The target is a plasmid maintenance system killer family protein from Fibrobacter.

Target sequence: MANGGGVLKIEFRDKELEHCATDEAYAIRRMGKKRAICYRNRIFSLISAENFADLLHYPGRFHELVGNRKGQWACDLDQPYRLIIWGAEPDKAVIWAEVTEAEVIEIVDYHK

Starting nanobody, numbered sequentially along the chain: QVQLVESGGGVVQPGRSLRLSCAASGFTGRILLMGWYRQAPGKQRELVASIWGGSGITNYADSVKGRFTISRDNSKNTMYLQMNSLKPEDTAVYYCATLYYVPSLSRIYIHWGQGTQVTVSS

The predicted pose of the binder on its target:
């Protein structure tokens, strides 16, 4: 299989999230057109990247979370929703340029 | 084997138009999305436009809305980017990319073209 450029591998914690990533009509029914477009664009960004550090250069305002979500990252969907991605166990020594596997874990309403 | 071939780049004056093409071959899975990224020297790679594989839903970066149009010709397996009212800020290497799903492997893949240079200058 050709893999010219991006090497970040993605997994889905939830079969619903995977189904939404791979089926247009399903995604639109489940999350609406606006969110489905954002979601697919973020998946495109994730798989385009070489590693987590590279995500800072991609559209979607990817950033590392802090506190009880340390080791996870977020990016924007349609307001007020964000996509949460697990990257690594919380650790002071995480080198994000070496993290090449991501798990898409949930969509959250950041106003809660 | 999967191949993406870009063409249509070149040097043009501000206000002119160019049409980029991305010809795809060798795909065995379902195309989820095709898109164009661009990267200027010293700048971050930027998503320019994308089009969904099935329904043809399009999306554009704010910087190109109203000027650029993405489209597909499924009979030729070719994606196009019509770039109108070009500005010096549009100068970059333009890359096409395809996001596709292979159901038998339950895996999403991306493939990139090699890039085509667009230069907008007087």

All structures and binding outcomes described here are computed predictions, not measurements.

## Candidate 1: position 33

Incorporating methionine in place of Leu33, in the binder's CDR1, is predicted to boost affinity. Leucine rests against the target's Arg40 and Phe44, whereas methionine keeps only Phe44, and the pose shifts. The binder's Leu32 and Trp52 now reach Phe44 too, and Trp52 gains a hydrogen bond to the target's Asn41, although Leu32 loses its backbone bond to Arg40. The flexible, unbranched side chain may let its neighbors settle around the target's aromatic ring. This becomes the working design.

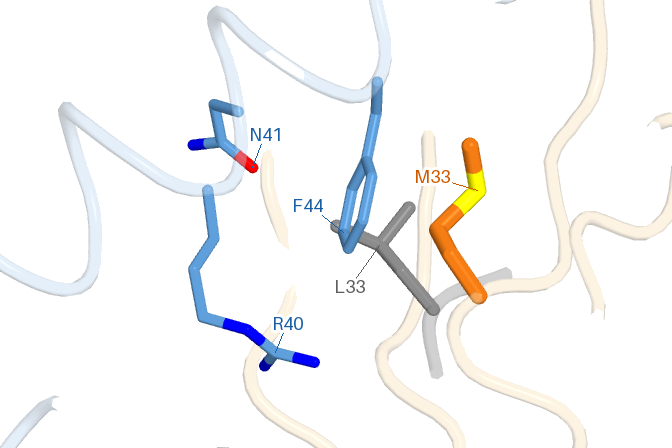
Methionine (orange) in place of the binder's Leu33 (gray), with target residues Arg40, Asn41 and Phe44 in blue. Throughout, dashed lines are the polar contacts of just the one model drawn; the text goes by what most predictions agree on, which may be fewer bonds.

## Candidate 2: positions 33, 52 and 55

Alanine in place of Met33, with asparagine in place of Trp52 and glycine in place of Ser55 in CDR2, greatly weakens predicted binding. Alanine still touches the target's Phe44. Tryptophan, however, spans the target's Glu24, Ile37, Arg40, Asn41 and Phe44, while asparagine reaches only Glu24, and glycine gives up serine's hydrogen bonds to that glutamate. The shrunken CDR2 footprint is a likely cause, and the changes are dropped.

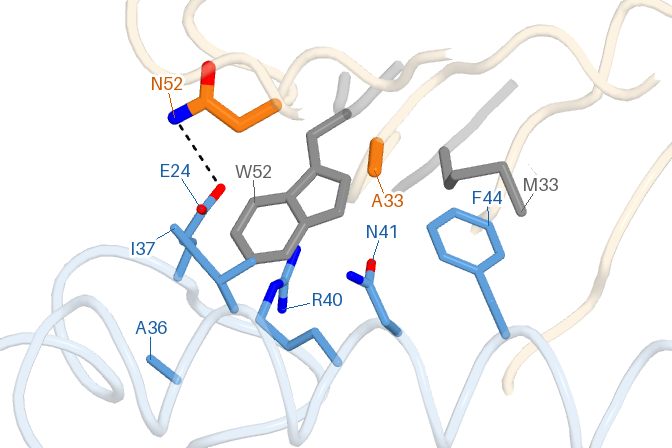
Asparagine in place of Trp52 and alanine in place of Met33, with the target's Glu24, Ile37 and Phe44.

## Candidate 3: positions 52 and 101

Predicted affinity for the target after putting glutamine in place of Trp52 and leucine in place of Tyr101: reduced. Glutamine lies against the target's Glu24 and Ile37 and hydrogen-bonds to Arg40 and Asn41, but misses Phe44. In CDR3, leucine keeps tyrosine's contact with the target's Thr22 but has no hydroxyl to bond with Glu18. This candidate alone cannot show which loss matters, and the working design stands.

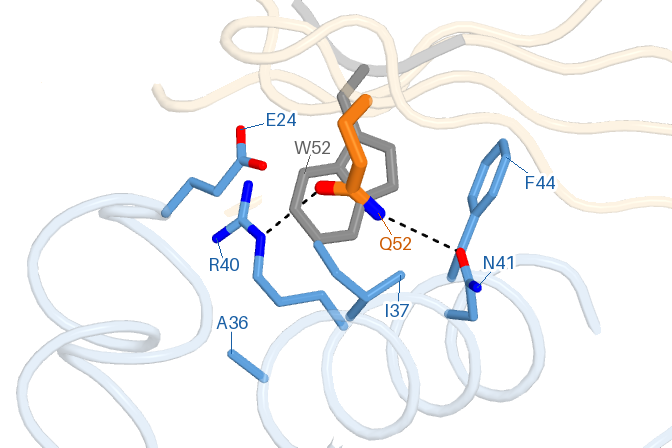
Glutamine in place of Trp52, with the target's Glu24, Ile37, Arg40 and Asn41.

## Candidate 4: position 52

Incorporating tyrosine in place of Trp52 is expected to reduce affinity sharply. The smaller ring still meets the target's Glu24, Ile37 and Arg40, but it loses Phe44 and hydrogen-bonds to the backbone of Ala36 and Ile37 instead of to Asn41. Aromatic character is apparently not enough here, and the placement of the polar group may matter as well. The working design keeps tryptophan.

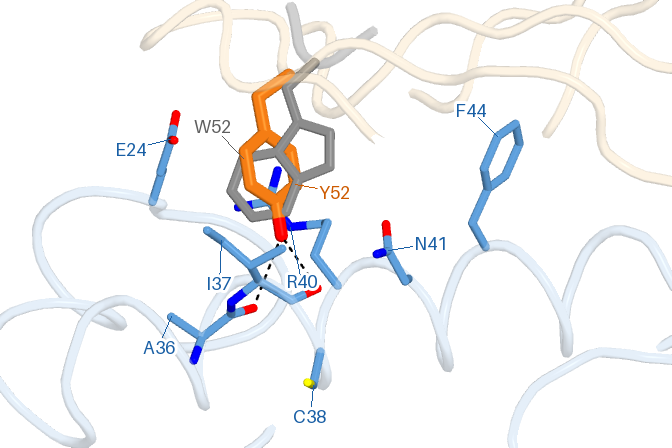
Tyrosine in place of Trp52, with the target's Ala36, Ile37, Asn41 and Phe44.

## Candidate 5: position 52

Asparagine in place of Trp52, now on its own, greatly weakens modelled binding. A hydrogen bond to the target's Glu24 replaces all of tryptophan's contacts along the helix from Ile37 to Phe44, probably because asparagine is too short to reach them. This change would suffice to explain the second candidate's result, though that does not prove the other changes there harmless. It is not kept.

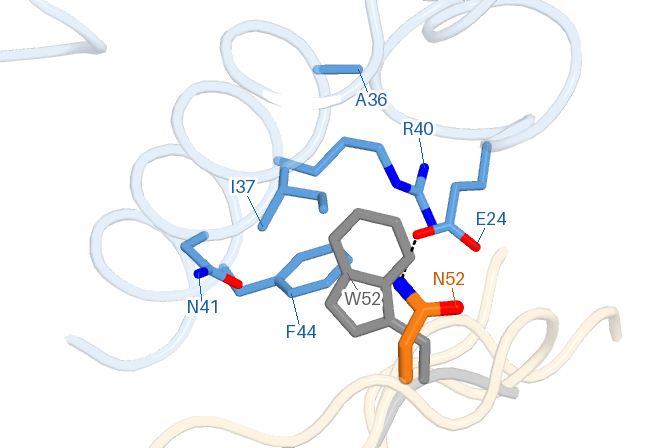
Asparagine in place of Trp52, with the target's Glu24, Ile37, Arg40 and Phe44.

## Candidate 6: position 59

Computed affinity after putting glutamate in place of Asn59, in CDR2: much reduced. A hydrogen bond to the target's Asn41 gives way to a salt bridge with its Arg40, while the binder's Trp52 loses hold of Asn41 and Phe44. Pairing opposite charges looks attractive, but the pair may not repay the cost of shedding water and disturbing a neighbor. Asn59 stays.

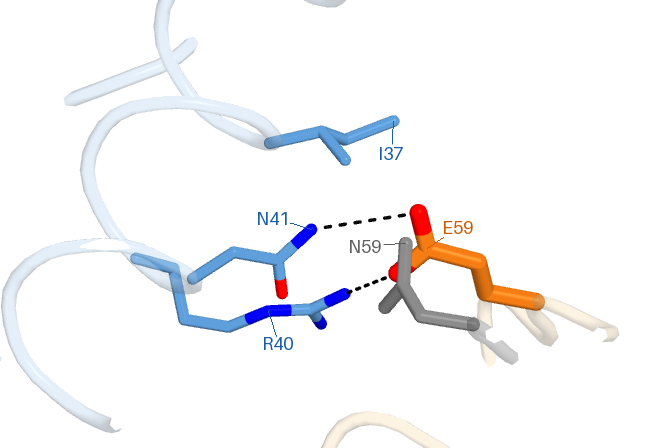
Glutamate in place of Asn59, with the target's Ile37, Arg40 and Asn41.

## Candidate 7: positions 32, 55 and 59

Incorporating threonine in place of Leu32, phenylalanine in place of Ser55 and glutamine in place of Asn59 is predicted to reduce affinity severely. No reliable binding arrangement emerges, so only the old contacts offer clues. Threonine has less nonpolar surface than leucine to lay against the target's Thr22 and Phe44, phenylalanine lacks the hydroxyl that bonds to Glu24, and glutamine may misplace the amide that meets Asn41. None is carried forward.

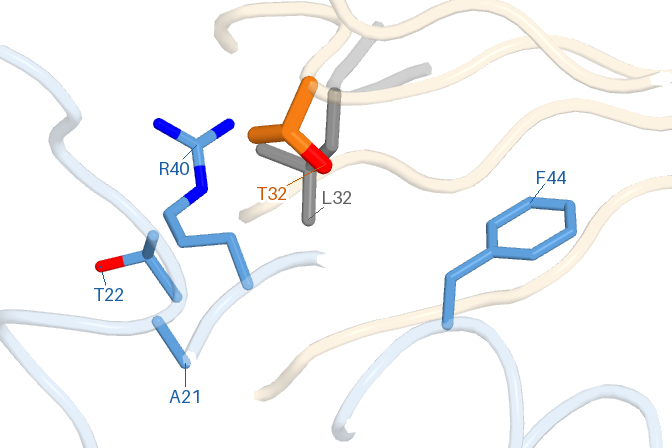
Threonine in place of Leu32, with the target's Thr22, Arg40 and Phe44.

## Candidate 8: position 52

Glutamine in place of Trp52, by itself, has essentially no effect on predicted binding. It keeps the target's Glu24 and Ile37, gives up Asn41 and Phe44, and hydrogen-bonds to Arg40, which the binder's Leu32 backbone and Met33 now also engage. Being one carbon longer than asparagine, glutamine seems able to reach the helix and compensate for the missing ring. By comparison, the third candidate's decline points toward leucine at position 101. With no gain, the working design retains Trp52.

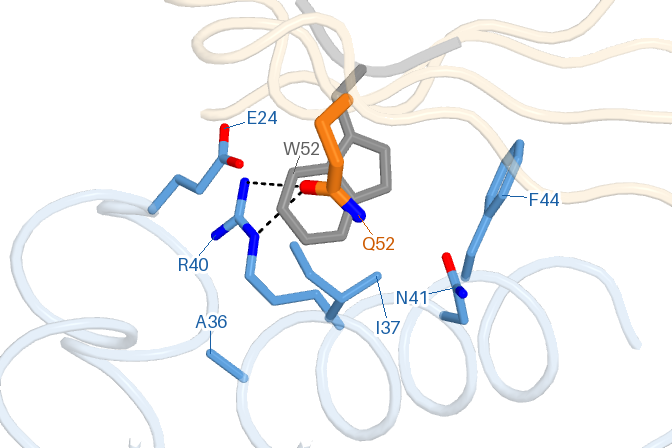
Glutamine in place of Trp52, with the target's Glu24, Ile37 and Arg40.

## Candidate 9: positions 54, 57 and 99

Expected affinity after putting tyrosine in place of Gly54, asparagine in place of Ile57 and tyrosine in place of Leu99: reduced. Tyr54 engages the target's Glu24 more closely, and Tyr99 in CDR3 adds a hydrogen bond to the target's Ser48 while keeping Phe44 and Ile47. However, Asn57 only grazes the target's Ile37, where isoleucine sits snugly, and the binder's Trp52 leaves Phe44. Lost nonpolar contact may outweigh the new bonds. The set is discarded.

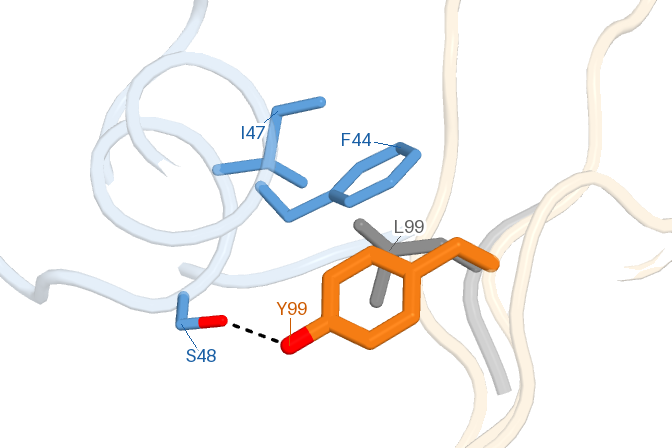
Tyrosine in place of Leu99, with the target's Phe44, Ile47 and Ser48.

## Candidate 10: positions 52, 59 and 99

Incorporating lysine in place of Trp52, threonine in place of Asn59 and asparagine in place of Leu99 is expected to reduce affinity greatly. The binder cannot be placed with confidence. In the old arrangement, lysine would bring positive charge near the target's Arg40, threonine might fall short of Asn41, and asparagine would face the hydrophobic Phe44 and Ile47 with a polar amide. Any of these could contribute, and the working design is unchanged.

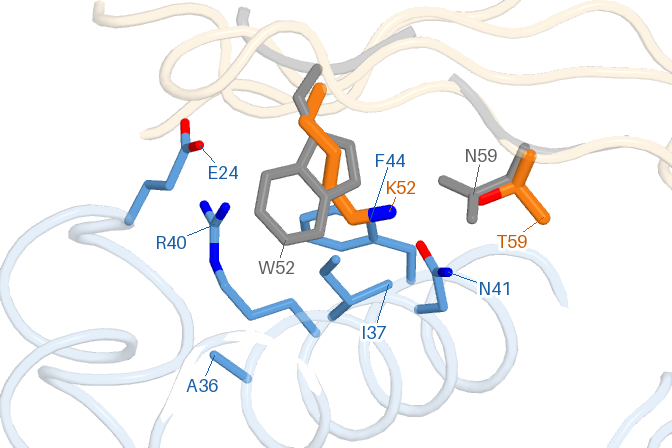
Lysine in place of Trp52 and threonine in place of Asn59, laid onto the earlier pose beside the target's Arg40 and Asn41.

## Candidate 11: positions 33 and 99

Glycine in place of Met33, together with isoleucine in place of Leu99, improves predicted binding. Glycine scarcely reaches the target's Phe44, while isoleucine covers Phe44 and Ile47 as leucine does. At the target's Ser48, the binder's Trp112 gains contact and its Tyr37 loses a hydrogen bond. The bond from the binder's Asn59 to the target's Asn41 also disappears, so it seems dispensable. These contacts do not clearly explain the gain, and neither change can be credited alone. Both enter the working design.

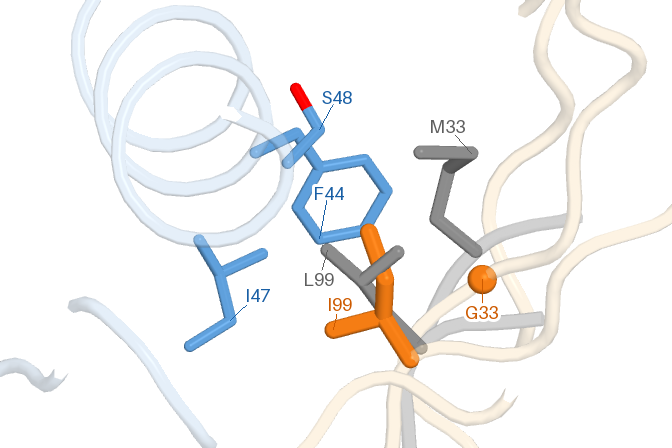
Isoleucine in place of Leu99 and glycine in place of Met33, with the target's Phe44, Ile47 and Ser48.

## Candidate 12: positions 55, 101 and 107

Modelled affinity after putting glutamine in place of Ser55, tryptophan in place of Tyr101 and lysine in place of Arg107: much reduced. Tryptophan preserves the contacts with the target's Glu18 and Thr22, and lysine keeps the salt bridge to Glu11 while avoiding the like charge of Lys9. Glutamine retains the backbone bond to the target's Glu24 but loses serine's side-chain bond. Elsewhere, the binder's Leu32 and Ile110 slip off the target's Phe44 and Ser48, respectively. Such modest differences only partly explain so large a drop. The changes are set aside.

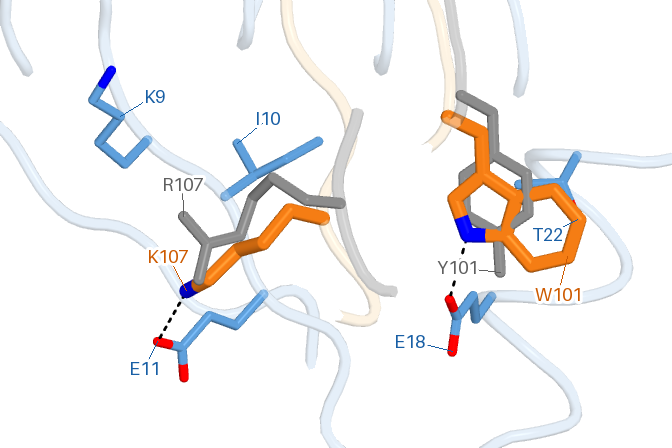
Tryptophan in place of Tyr101 and lysine in place of Arg107, with the target's Lys9, Glu11, Glu18 and Thr22.

## Candidate 13: positions 30 and 108

Incorporating serine in place of Arg30 and glutamate in place of Ile108 is predicted to reduce affinity steeply, leaving the pose uncertain. Arg30 in CDR1 bonds to the backbone of the target's Thr22, which serine may be too short to reach. Ile108 in CDR3 nestles among the target's Phe12, Thr22 and Ile47, a largely nonpolar site where burying a charge would probably be costly. Neither change is adopted.

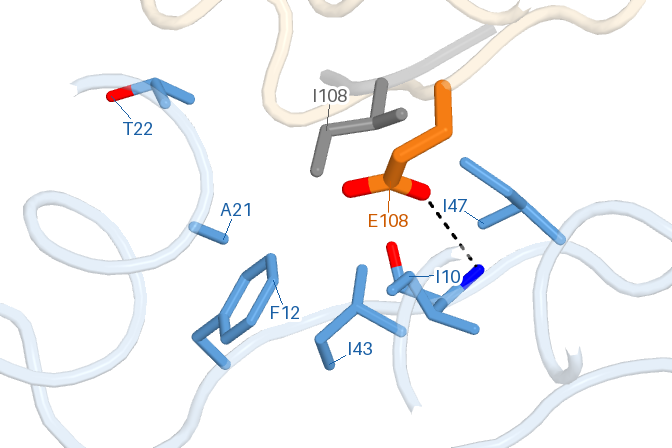
Glutamate in place of Ile108, with the target's Phe12, Thr22 and Ile47.

## Candidate 14: position 32

Glutamate in place of Leu32 greatly weakens computed binding. It still touches the target's Thr22 and forms a salt bridge with Arg40, but the contact with Phe44 and the backbone bond to Arg40 are gone. As in the sixth candidate, pairing an acid with this arginine accompanies a large loss. Position 32 appears to need nonpolar contact with the target's ring more than a charge partner, so leucine stays.

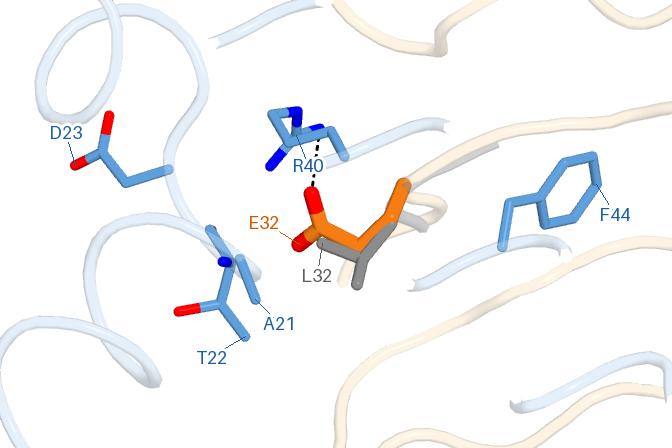
Glutamate in place of Leu32, with the target's Thr22, Arg40 and Phe44.

## Candidate 15: positions 30, 33 and 53

Predicted affinity after putting lysine in place of Arg30, methionine in place of Gly33 and alanine in place of Gly53: improved. Lysine, long and positive like arginine, preserves the bond to the backbone of the target's Thr22, and methionine restores close contact with Phe44. Glycine at position 53 merely brushes the target's Glu24 and alanine makes no lasting contact, though it might stiffen CDR2. Better coverage of the target's ring is a plausible reason for the gain, but is not tested separately. All three changes join the working design.

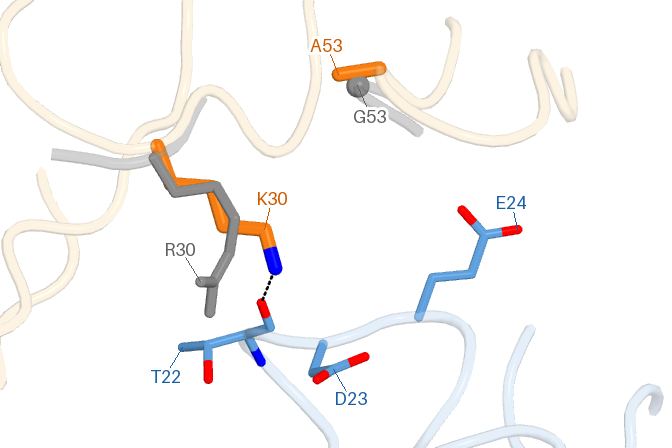
Lysine in place of Arg30 and alanine in place of Gly53, with the target's Thr22, Asp23 and Glu24.

## Candidate 16: positions 32, 33 and 110

Incorporating tryptophan in place of Leu32, isoleucine in place of Met33 and leucine in place of Ile110 is expected to reduce affinity sharply. No trustworthy complex results, although every replacement is hydrophobic. Extra bulk and branching in CDR1 might crowd the target's Thr22 and Phe44, and leucine in CDR3 might fit differently against its Ile47 and Ser48. The working design stands.

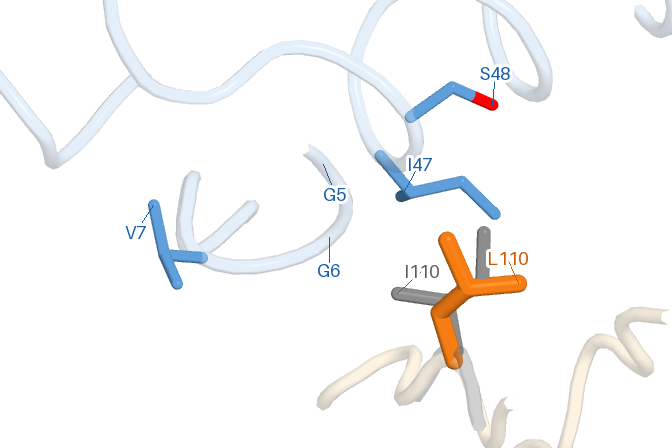
Leucine in place of Ile110, with the target's Val7, Ile47 and Ser48.

## Candidate 17: positions 52, 99 and 101

Arginine in place of Trp52, with leucine in place of Ile99 and glutamine in place of Tyr101, greatly weakens predicted binding. The new contacts are too uncertain to read. Earlier working designs accommodate Leu99, so suspicion falls on the others: arginine could repel the target's Arg40, and glutamine may not span its Glu18 and Thr22 as tyrosine does. None is retained.

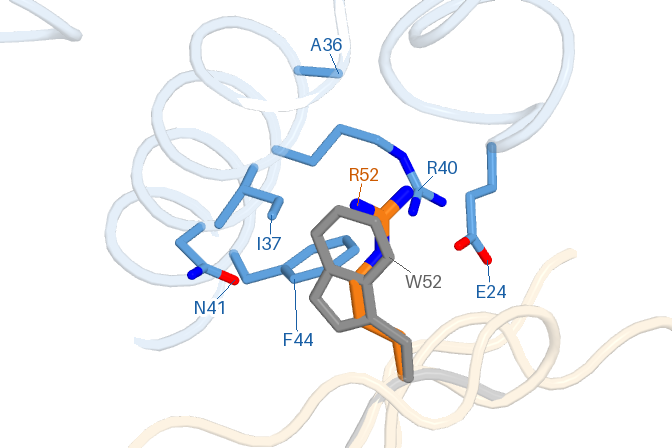
Arginine in place of Trp52, laid onto the earlier pose beside the target's Glu24, Arg40 and Phe44.

## Candidate 18: positions 32, 33 and 52

Computed affinity after putting tyrosine in place of Leu32, isoleucine in place of Met33 and arginine in place of Trp52: much reduced. The replaced residues all touch the target's Phe44, and the variant finds no dependable pose. Altering shape and charge together probably disrupts this cluster, though the individual effects cannot be separated. The changes are dropped.

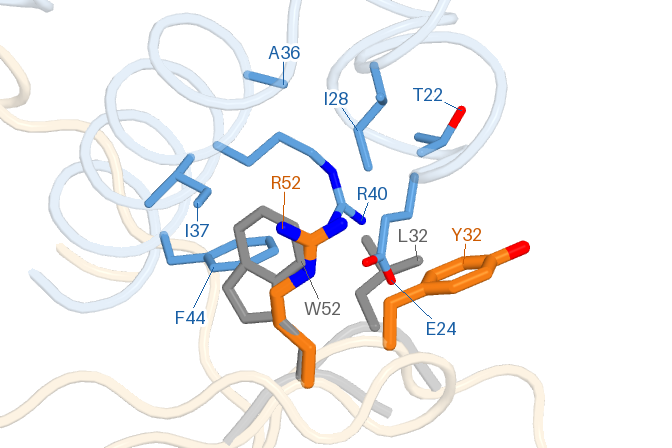
Arginine in place of Trp52 and tyrosine in place of Leu32, laid onto the earlier pose beside the target's Thr22, Arg40 and Phe44.

## What the predictions favor

The best design is candidate 15, which is predicted to bind far better than the start. It carries lysine in place of Arg30, methionine in place of Leu33, alanine in place of Gly53 and isoleucine in place of Leu99.

Final sequence: QVQLVESGGGVVQPGRSLRLSCAASGFTGKILMMGWYRQAPGKQRELVASIWAGSGITNYADSVKGRFTISRDNSKNTMYLQMNSLKPEDTAVYYCATIYYVPSLSRIYIHWGQGTQVTVSS

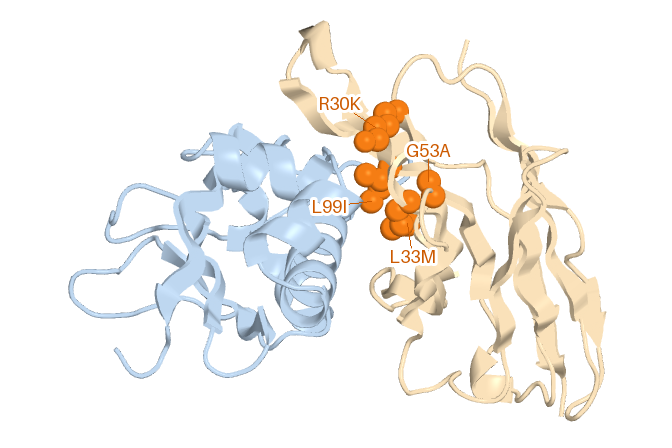
The whole final complex, with the target pale blue, the binder pale orange and the side chains that differ from the start as orange spheres.

The predictions favor a closely fitted hydrophobic surface around the target's Phe44 and Ile47, supplied by the binder's Leu32, Met33, Trp52, Ile99 and Ile110. On either side, Ile57 covers the target's Ile37, and Ile108 covers its Phe12 and Thr22. Position 52 seems to need a side chain that both reaches the target's Ile37 and hydrogen-bonds to Arg40 or Asn41, as tryptophan and glutamine do.

Around this core, the favored designs keep well-placed hydrogen bond donors: lysine or arginine at position 30 for the backbone of the target's Thr22, serine at 55 for its Glu24, and tyrosine at 101 for its Glu18.

The predictions disfavor asparagine or tyrosine at position 52, and glutamate at 32 or 59 despite the salt bridge it forms. Less certainly, because these changes come only in combinations, they argue against positive charge at 52, large rings at 32, and polar or charged replacements at 57, 99 and 108.